Changing a minibinder against a histidine-containing phosphotransfer protein, one mutant at a time

The target is a histidine-containing phosphotransfer protein from Pentapetalae, and the sequence shown may be one domain of it.

Target sequence: MENQKKRQAAYMKRSLLDQGYLDEQFIHLEELQDDANPNFVEEVVKLYYTDSARYVRNIELALENGPYDFARLDNMMYQFKGSSSSIGARRVKRHCSQFQEYCNAKNIEGCRNTFQEVKQEYDTLKTKLETYFQMER

Starting binder, 78 residues: GFEEALLEFVEDIFEGKGKDSKPVVEEVEKLLEEGKATDDKEIKSEYRKAILRLIEASVQLTPIEIVVIDRLLQKILP

Structures and binding effects here are all computed from models, and no experiment has yet tested them.

What happens when the binder swaps one hydrophobic residue for another in helix 1, I13M, and a hydrophobic residue for a polar one in helix 4, I64H? This mutant is far inferior by the score, so the working design keeps both isoleucines. Ile64 sits against the target's Leu47, Tyr48, Ser83 and Ser86, while Ile13 only grazes the target's Tyr78. With both mutations, the model no longer places the binder reliably. Histidine is more polar than isoleucine and probably suits a greasy contact less well, but the mutations came together, so the blame can't be assigned.

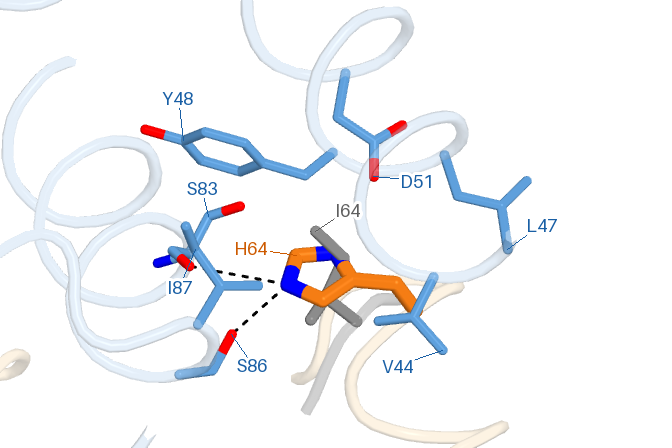
Close-up of I64H with the target's Val44, Leu47, Tyr48, Asp51, Ser83, Ser86 and Ile87; the old side chain is gray, the new one orange and the target's residues blue. Here and below, any dashes link polar atoms that lie close in one sampled model; a bond that most other predictions lack is treated as absent in the text.

Can the aromatic ring near the start of helix 1 carry a hydroxyl, as in F2Y? Predicted affinity is essentially unchanged, and Phe2 stays. Phe2 rests on the target's Leu32. Tyr2 does too, and adds a hydrogen bond to the backbone of the target's Glu31. The extra bond brings no predicted gain, perhaps because a hydroxyl must also give up water to make it.

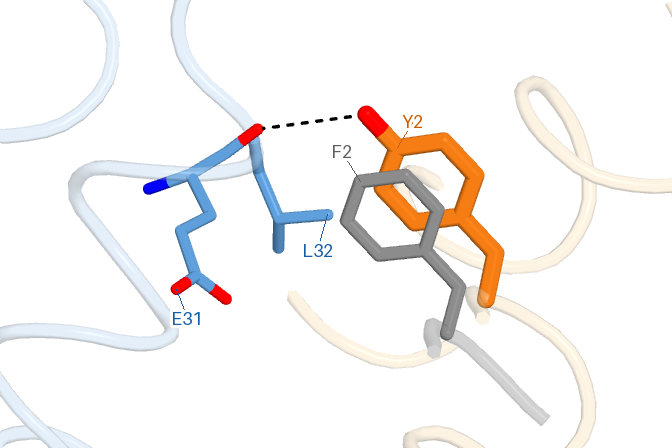
Close-up of F2Y with the target's Glu31 and Leu32.

Does it help to trade a charge for a greasy side chain at position 8 of helix 1, with E8L? The mutant comes out level with the working design, which keeps Glu8. Neither the glutamate nor the leucine holds a lasting contact with the target, which fits the flat result.

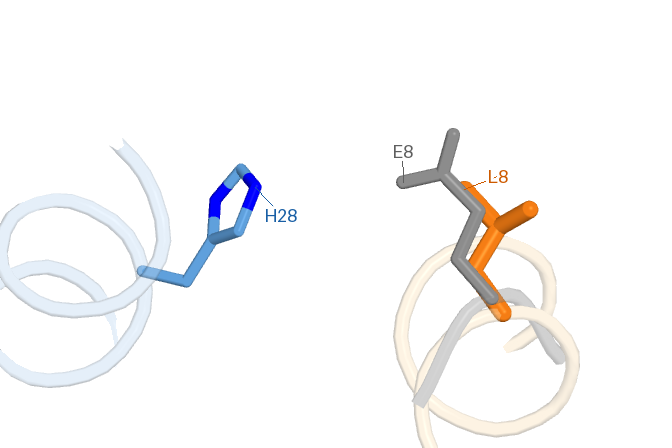
Close-up of E8L with the target's His28.

If Ile64 is replaced by something much larger, I64W, while Leu72, also in helix 4, is trimmed by L72V, how does the binder fare? Predicted affinity is far lower, and both mutations are dropped. Before the change, Ile64 lies against the target's Leu47, Tyr48, Ser83 and Ser86, and Leu72 against its Leu32. Afterwards the model gives no trustworthy placement for either new residue. Tryptophan may simply be too bulky for the space isoleucine fills, though the pairing leaves the share of each mutation open.

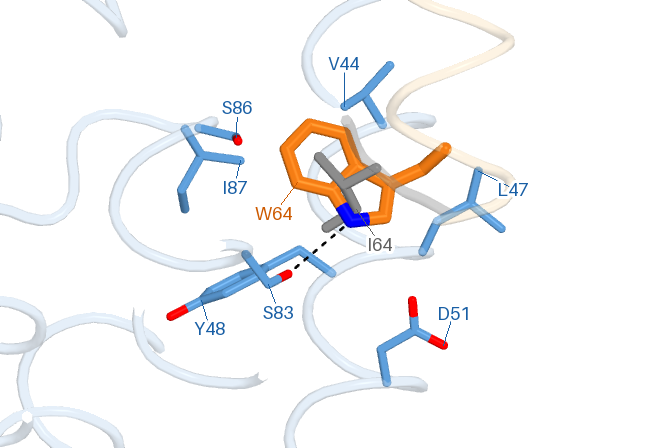
Close-up of I64W with the target's Val44, Leu47, Tyr48, Asp51, Ser83, Ser86 and Ile87.

What if the glutamate next door, in helix 4, loses its charge but keeps its size, through E65Q? The mutant comes out ahead in the prediction, and Gln65 is carried forward. Glu65 made only slight contact with the target's Gly82 and Ser86, whereas Gln65 settles against Gly82. The neighboring Ile64 loses its contact with Ser86, so the gain isn't free. A neutral side chain may sit against this surface more easily than a charged one.

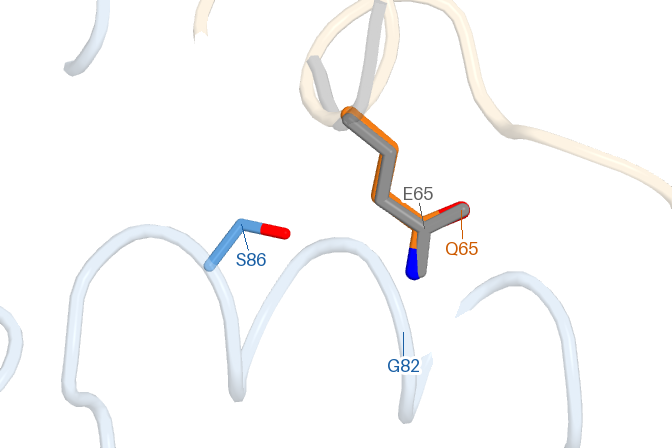
Close-up of E65Q with the target's Gly82 and Ser86.

Helix 4 begins near Pro63. What do P63D and V67P do together, removing a proline at one position and adding one at the other? Predicted affinity drops a great deal, and the working design keeps Pro63 and Val67. Asp63 forms a salt bridge with the target's Arg54 but also lies close to the target's Asp51, which carries the same charge. Val67 had rested on the target's Phe40; Pro67 only brushes Phe40 and Leu47, and Gln65 loses its contact with Gly82. Proline is a poor fit inside a helix, a likely part of the trouble, but this mutant can't separate the two mutations.

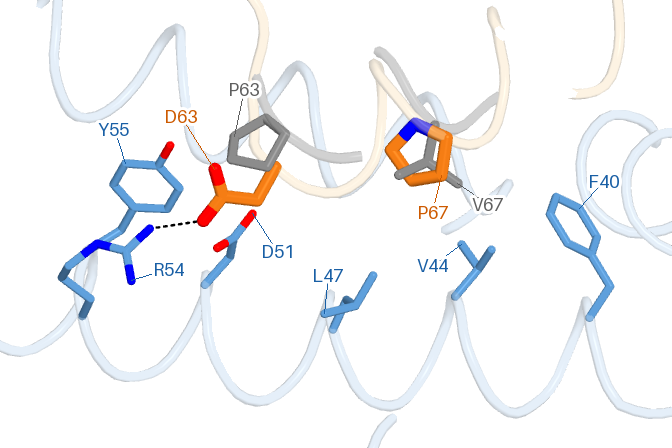
Close-up of P63D and V67P with the target's Phe40, Val44, Leu47, Asp51, Arg54 and Tyr55.

Would a slightly longer acid in helix 1, D12E, be expected to help? The score shows no real difference, and Asp12 remains. In this comparison Asp12 has no lasting contact, while Glu12 hydrogen-bonds to the target's Ser85 and forms a salt bridge with its Lys93. Ile64 also regains Ser86. These gains look good on paper, yet the contacts don't explain why the prediction stays flat.

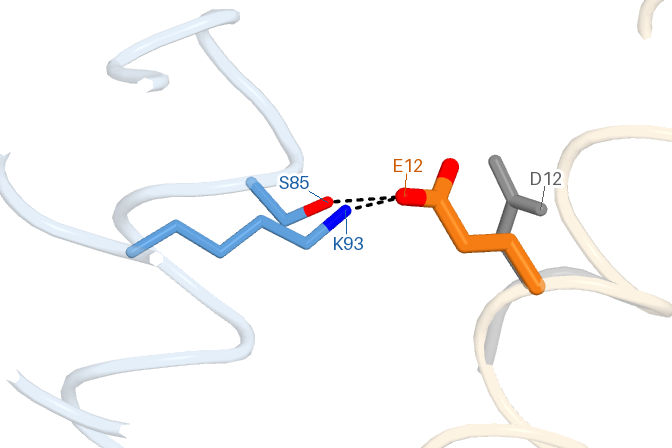
Close-up of D12E with the target's Ser85 and Lys93.

How does the binder respond when Phe2 becomes a smaller, non-aromatic residue, F2L, and an acid enters helix 3, A57D? The mutant is inferior by the score, and neither mutation is kept. Phe2 had rested on the target's Glu31 and Leu32, and Leu2 only skims Leu32. Position 57 has no lasting contact before or after. Lost contact at position 2 is one possible cause, but with two mutations at once it isn't established.

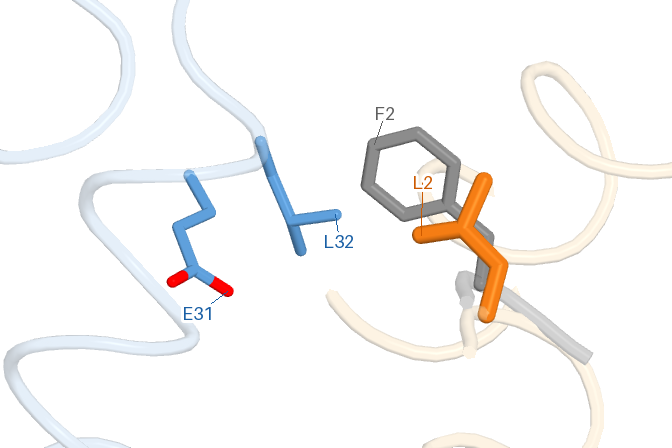
Close-up of F2L with the target's Glu31 and Leu32.

What does Val67 contribute by itself, if V67A cuts it back? Predicted affinity is far lower, so Val67 stays. The valine leans on the target's Phe40, and the alanine scarcely reaches it. The smaller side chain probably gives up useful hydrophobic contact.

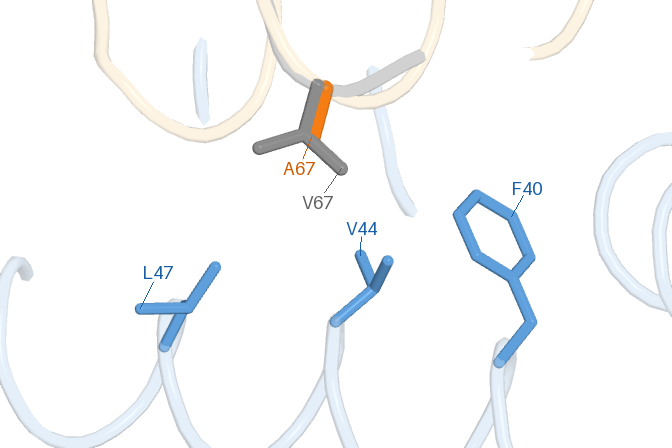
Close-up of V67A with the target's Phe40, Val44 and Leu47.

Is a large aromatic ring at position 65 in helix 4, Q65F, better than glutamine? This mutation is expected to hurt, and Gln65 holds its place. Both side chains rest on the target's Gly82. With Phe65 present, Ala5 reaches the target's His28 and Asp12 gains contacts with Ser85 and Lys93, while Thr62 loses a hydrogen bond to the target's Ser83. On balance these contacts don't account for the drop.

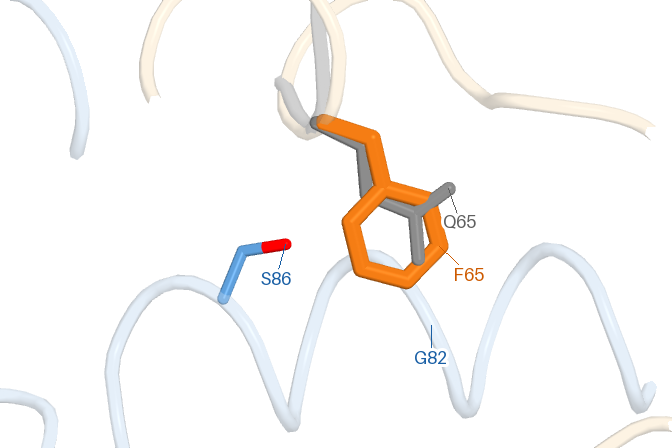
Close-up of Q65F with the target's Gly82 and Ser86.

Gly16 in helix 1 has no side chain to offer. What does G16L change? Predicted affinity increases, and Leu16 joins the working design. The glycine made only fleeting contact with the target's Tyr78 and Lys81, and the leucine lies firmly against Lys81. A plausible reason is that leucine adds hydrophobic surface where there was none.

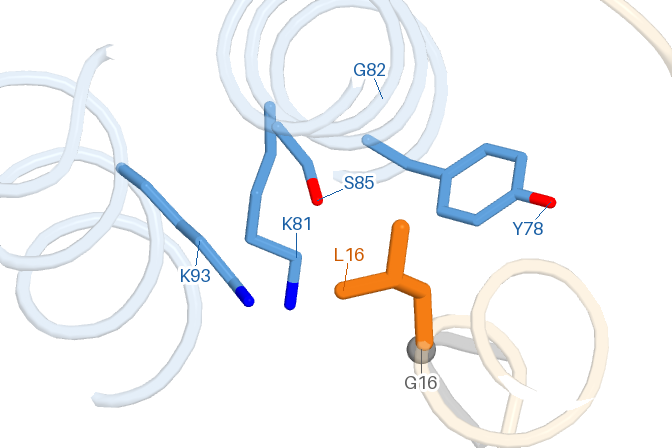
Close-up of G16L with the target's Tyr78, Lys81, Gly82, Ser85 and Lys93.

With Leu16 in place, what does F2L do when it is the only mutation? Its predicted affinity is about equal to that of the working design, which keeps Phe2. Again the phenylalanine rests on the target's Leu32 and the leucine only skims it, so here the weaker contact carries no clear predicted cost. That makes it less likely that F2L alone caused the earlier drop alongside A57D, although the working design has changed since then.

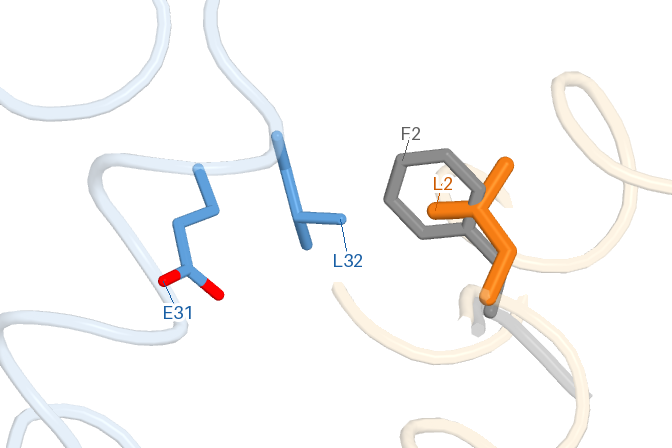
Close-up of F2L with the target's Glu31 and Leu32.

Two positions change next: T62L in the loop before helix 4, and L72Y within that helix. Does the pair help? The mutant is superior by the score, and both mutations are carried forward. Thr62 touched the target's Gln79 and hydrogen-bonded to its Ser83; Leu62 gives up that bond and rests on Gln79 and Gly82. Tyr72 stays on Leu32, as Leu72 did. Elsewhere, Phe2 gains Glu31, Ala5 gains His28 and Asp12 gains a hydrogen bond to Ser85, while Val67 loses its contact with Phe40. Added hydrophobic surface at position 62 may help, but the credit belongs to the pair until each is tested alone.

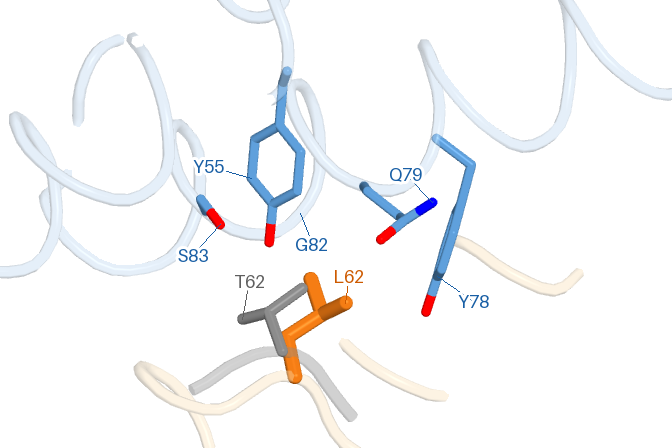
Close-up of T62L with the target's Tyr55, Tyr78, Gln79, Gly82 and Ser83.

Does a bigger side chain at position 5 of helix 1, A5L, make more of the target's His28? The prediction barely moves, and Ala5 stays. Both residues rest on His28, but with Leu5 the nearby Asp12 loses its hydrogen bond to Ser85 and its salt bridge with Lys93. Those losses may offset whatever the larger side chain offers.

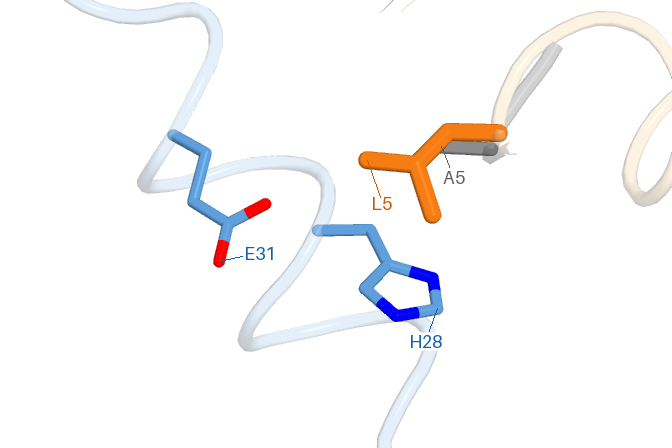
Close-up of A5L with the target's His28 and Glu31.

Now that Asp12 itself holds Ser85 and Lys93, does D12E matter when joined by I43V in helix 3? Predicted affinity stays about where it was, and both original residues remain. Glu12 makes the same hydrogen bond and salt bridge as Asp12, and position 43 has no lasting contact in either form. Equal charge and matching contacts fit an even result.

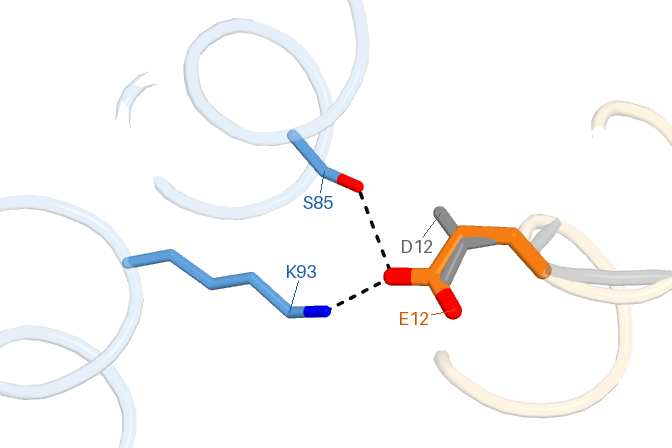
Close-up of D12E with the target's Ser85 and Lys93.

What if helix 3 takes a neutral polar residue, A57N, in place of alanine? The mutant ranks level with the working design, and Ala57 stays. Neither residue holds a lasting contact with the target, so little change is unsurprising.

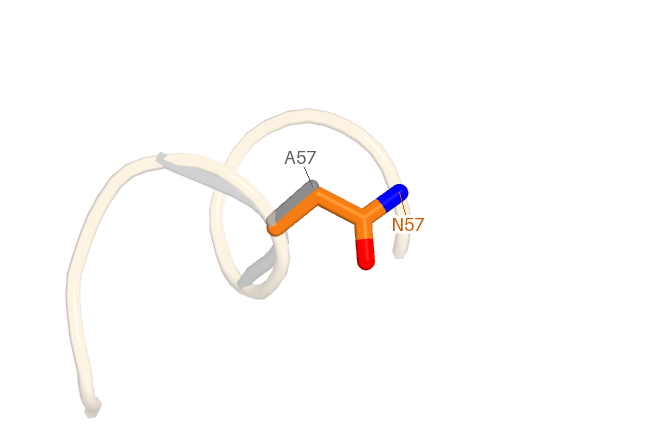
Close-up of A57N, with no target residue close enough to be drawn.

Can one more carbon in helix 4, V68I, improve the fit when combined with D12E? By the score it is a tie, and neither mutation is adopted. Val68 rests on the target's Leu29, while Ile68 reaches Leu29, Val44 and Ser86. Glu12 again keeps the contacts of Asp12. The contacts don't show why the wider reach of Ile68 earns nothing.

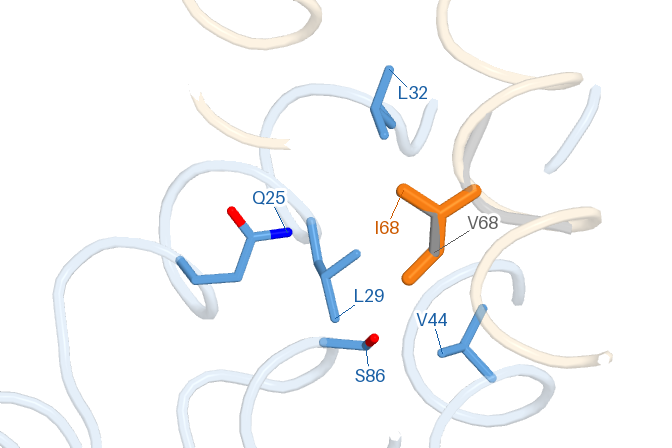
Close-up of V68I with the target's Gln25, Leu29, Leu32, Val44 and Ser86.

Does the acid at position 40, in a binder loop, matter if D40S removes its charge? There is no meaningful predicted change, and Asp40 remains. Neither side chain keeps a contact with the target.

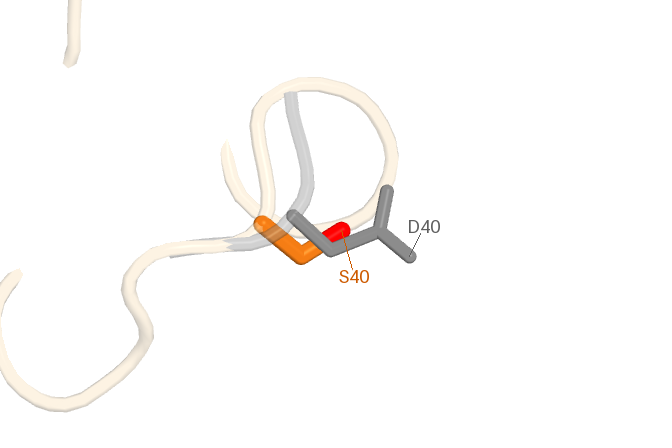
Close-up of D40S, with no target residue close enough to be drawn.

The best design overall is therefore the start plus E65Q, G16L, T62L and L72Y, and its predicted affinity is far higher than that of the start.

Best design: GFEEALLEFVEDIFELKGKDSKPVVEEVEKLLEEGKATDDKEIKSEYRKAILRLIEASVQLLPIQIVVIDRYLQKILP

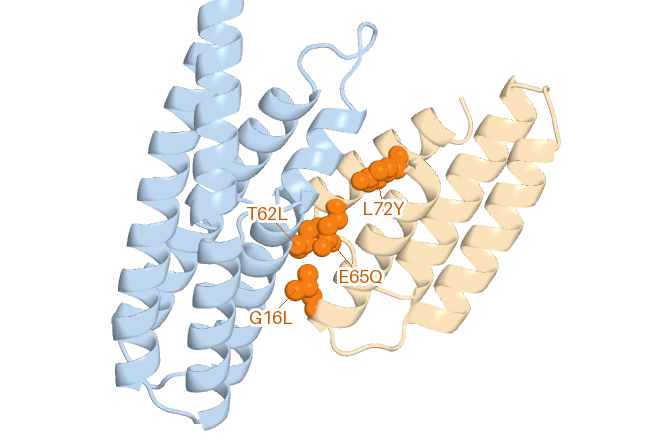
The whole final complex, with the target pale blue, the binder pale orange and the side chains that differ from the start as orange spheres.

What does this target want from a binder? The predictions favor a greasy center in helix 4. Ile64 faces the target's Val44, Leu47, Tyr48, Ser83 and Ser86, and both mutants that replaced it, with histidine or tryptophan, fell far behind, though each carried a second mutation. Val67 also looks worth keeping: alanine alone cost a great deal, and proline did badly alongside P63D. Its contact with Phe40 is absent from the best design, however, so that contact can't be the whole story. At position 65, neutral, polar glutamine is favored over both charged glutamate and bulky phenylalanine.

Around this center, leucine is favored over glycine at position 16, by Tyr78 and Lys81. Leu62 and Tyr72 are favored as a pair. Position 2 wants a hydrophobic side chain near Leu32, and Phe, Tyr and Leu score alike when changed alone. Position 12 suits an acid, Asp or Glu, facing Lys93. Arg71 and Lys75 form salt bridges with the target's Asp34, and basic residues make sense there, though neither was varied. Position 5 accepts Ala or Leu, and position 68 seems to accept Val or Ile.

The predictions advise against disturbing Ile64, trimming Val67 or putting proline inside helix 4. An acid near the target's Asp51 also deserves caution, though its effect was never isolated. Positions 8, 40 and 57 lie away from steady contact, and single mutations there changed little. Finally, added contacts didn't always raise the predicted affinity, so a new hydrogen bond or salt bridge is a reason to test a mutation, not proof that it helps.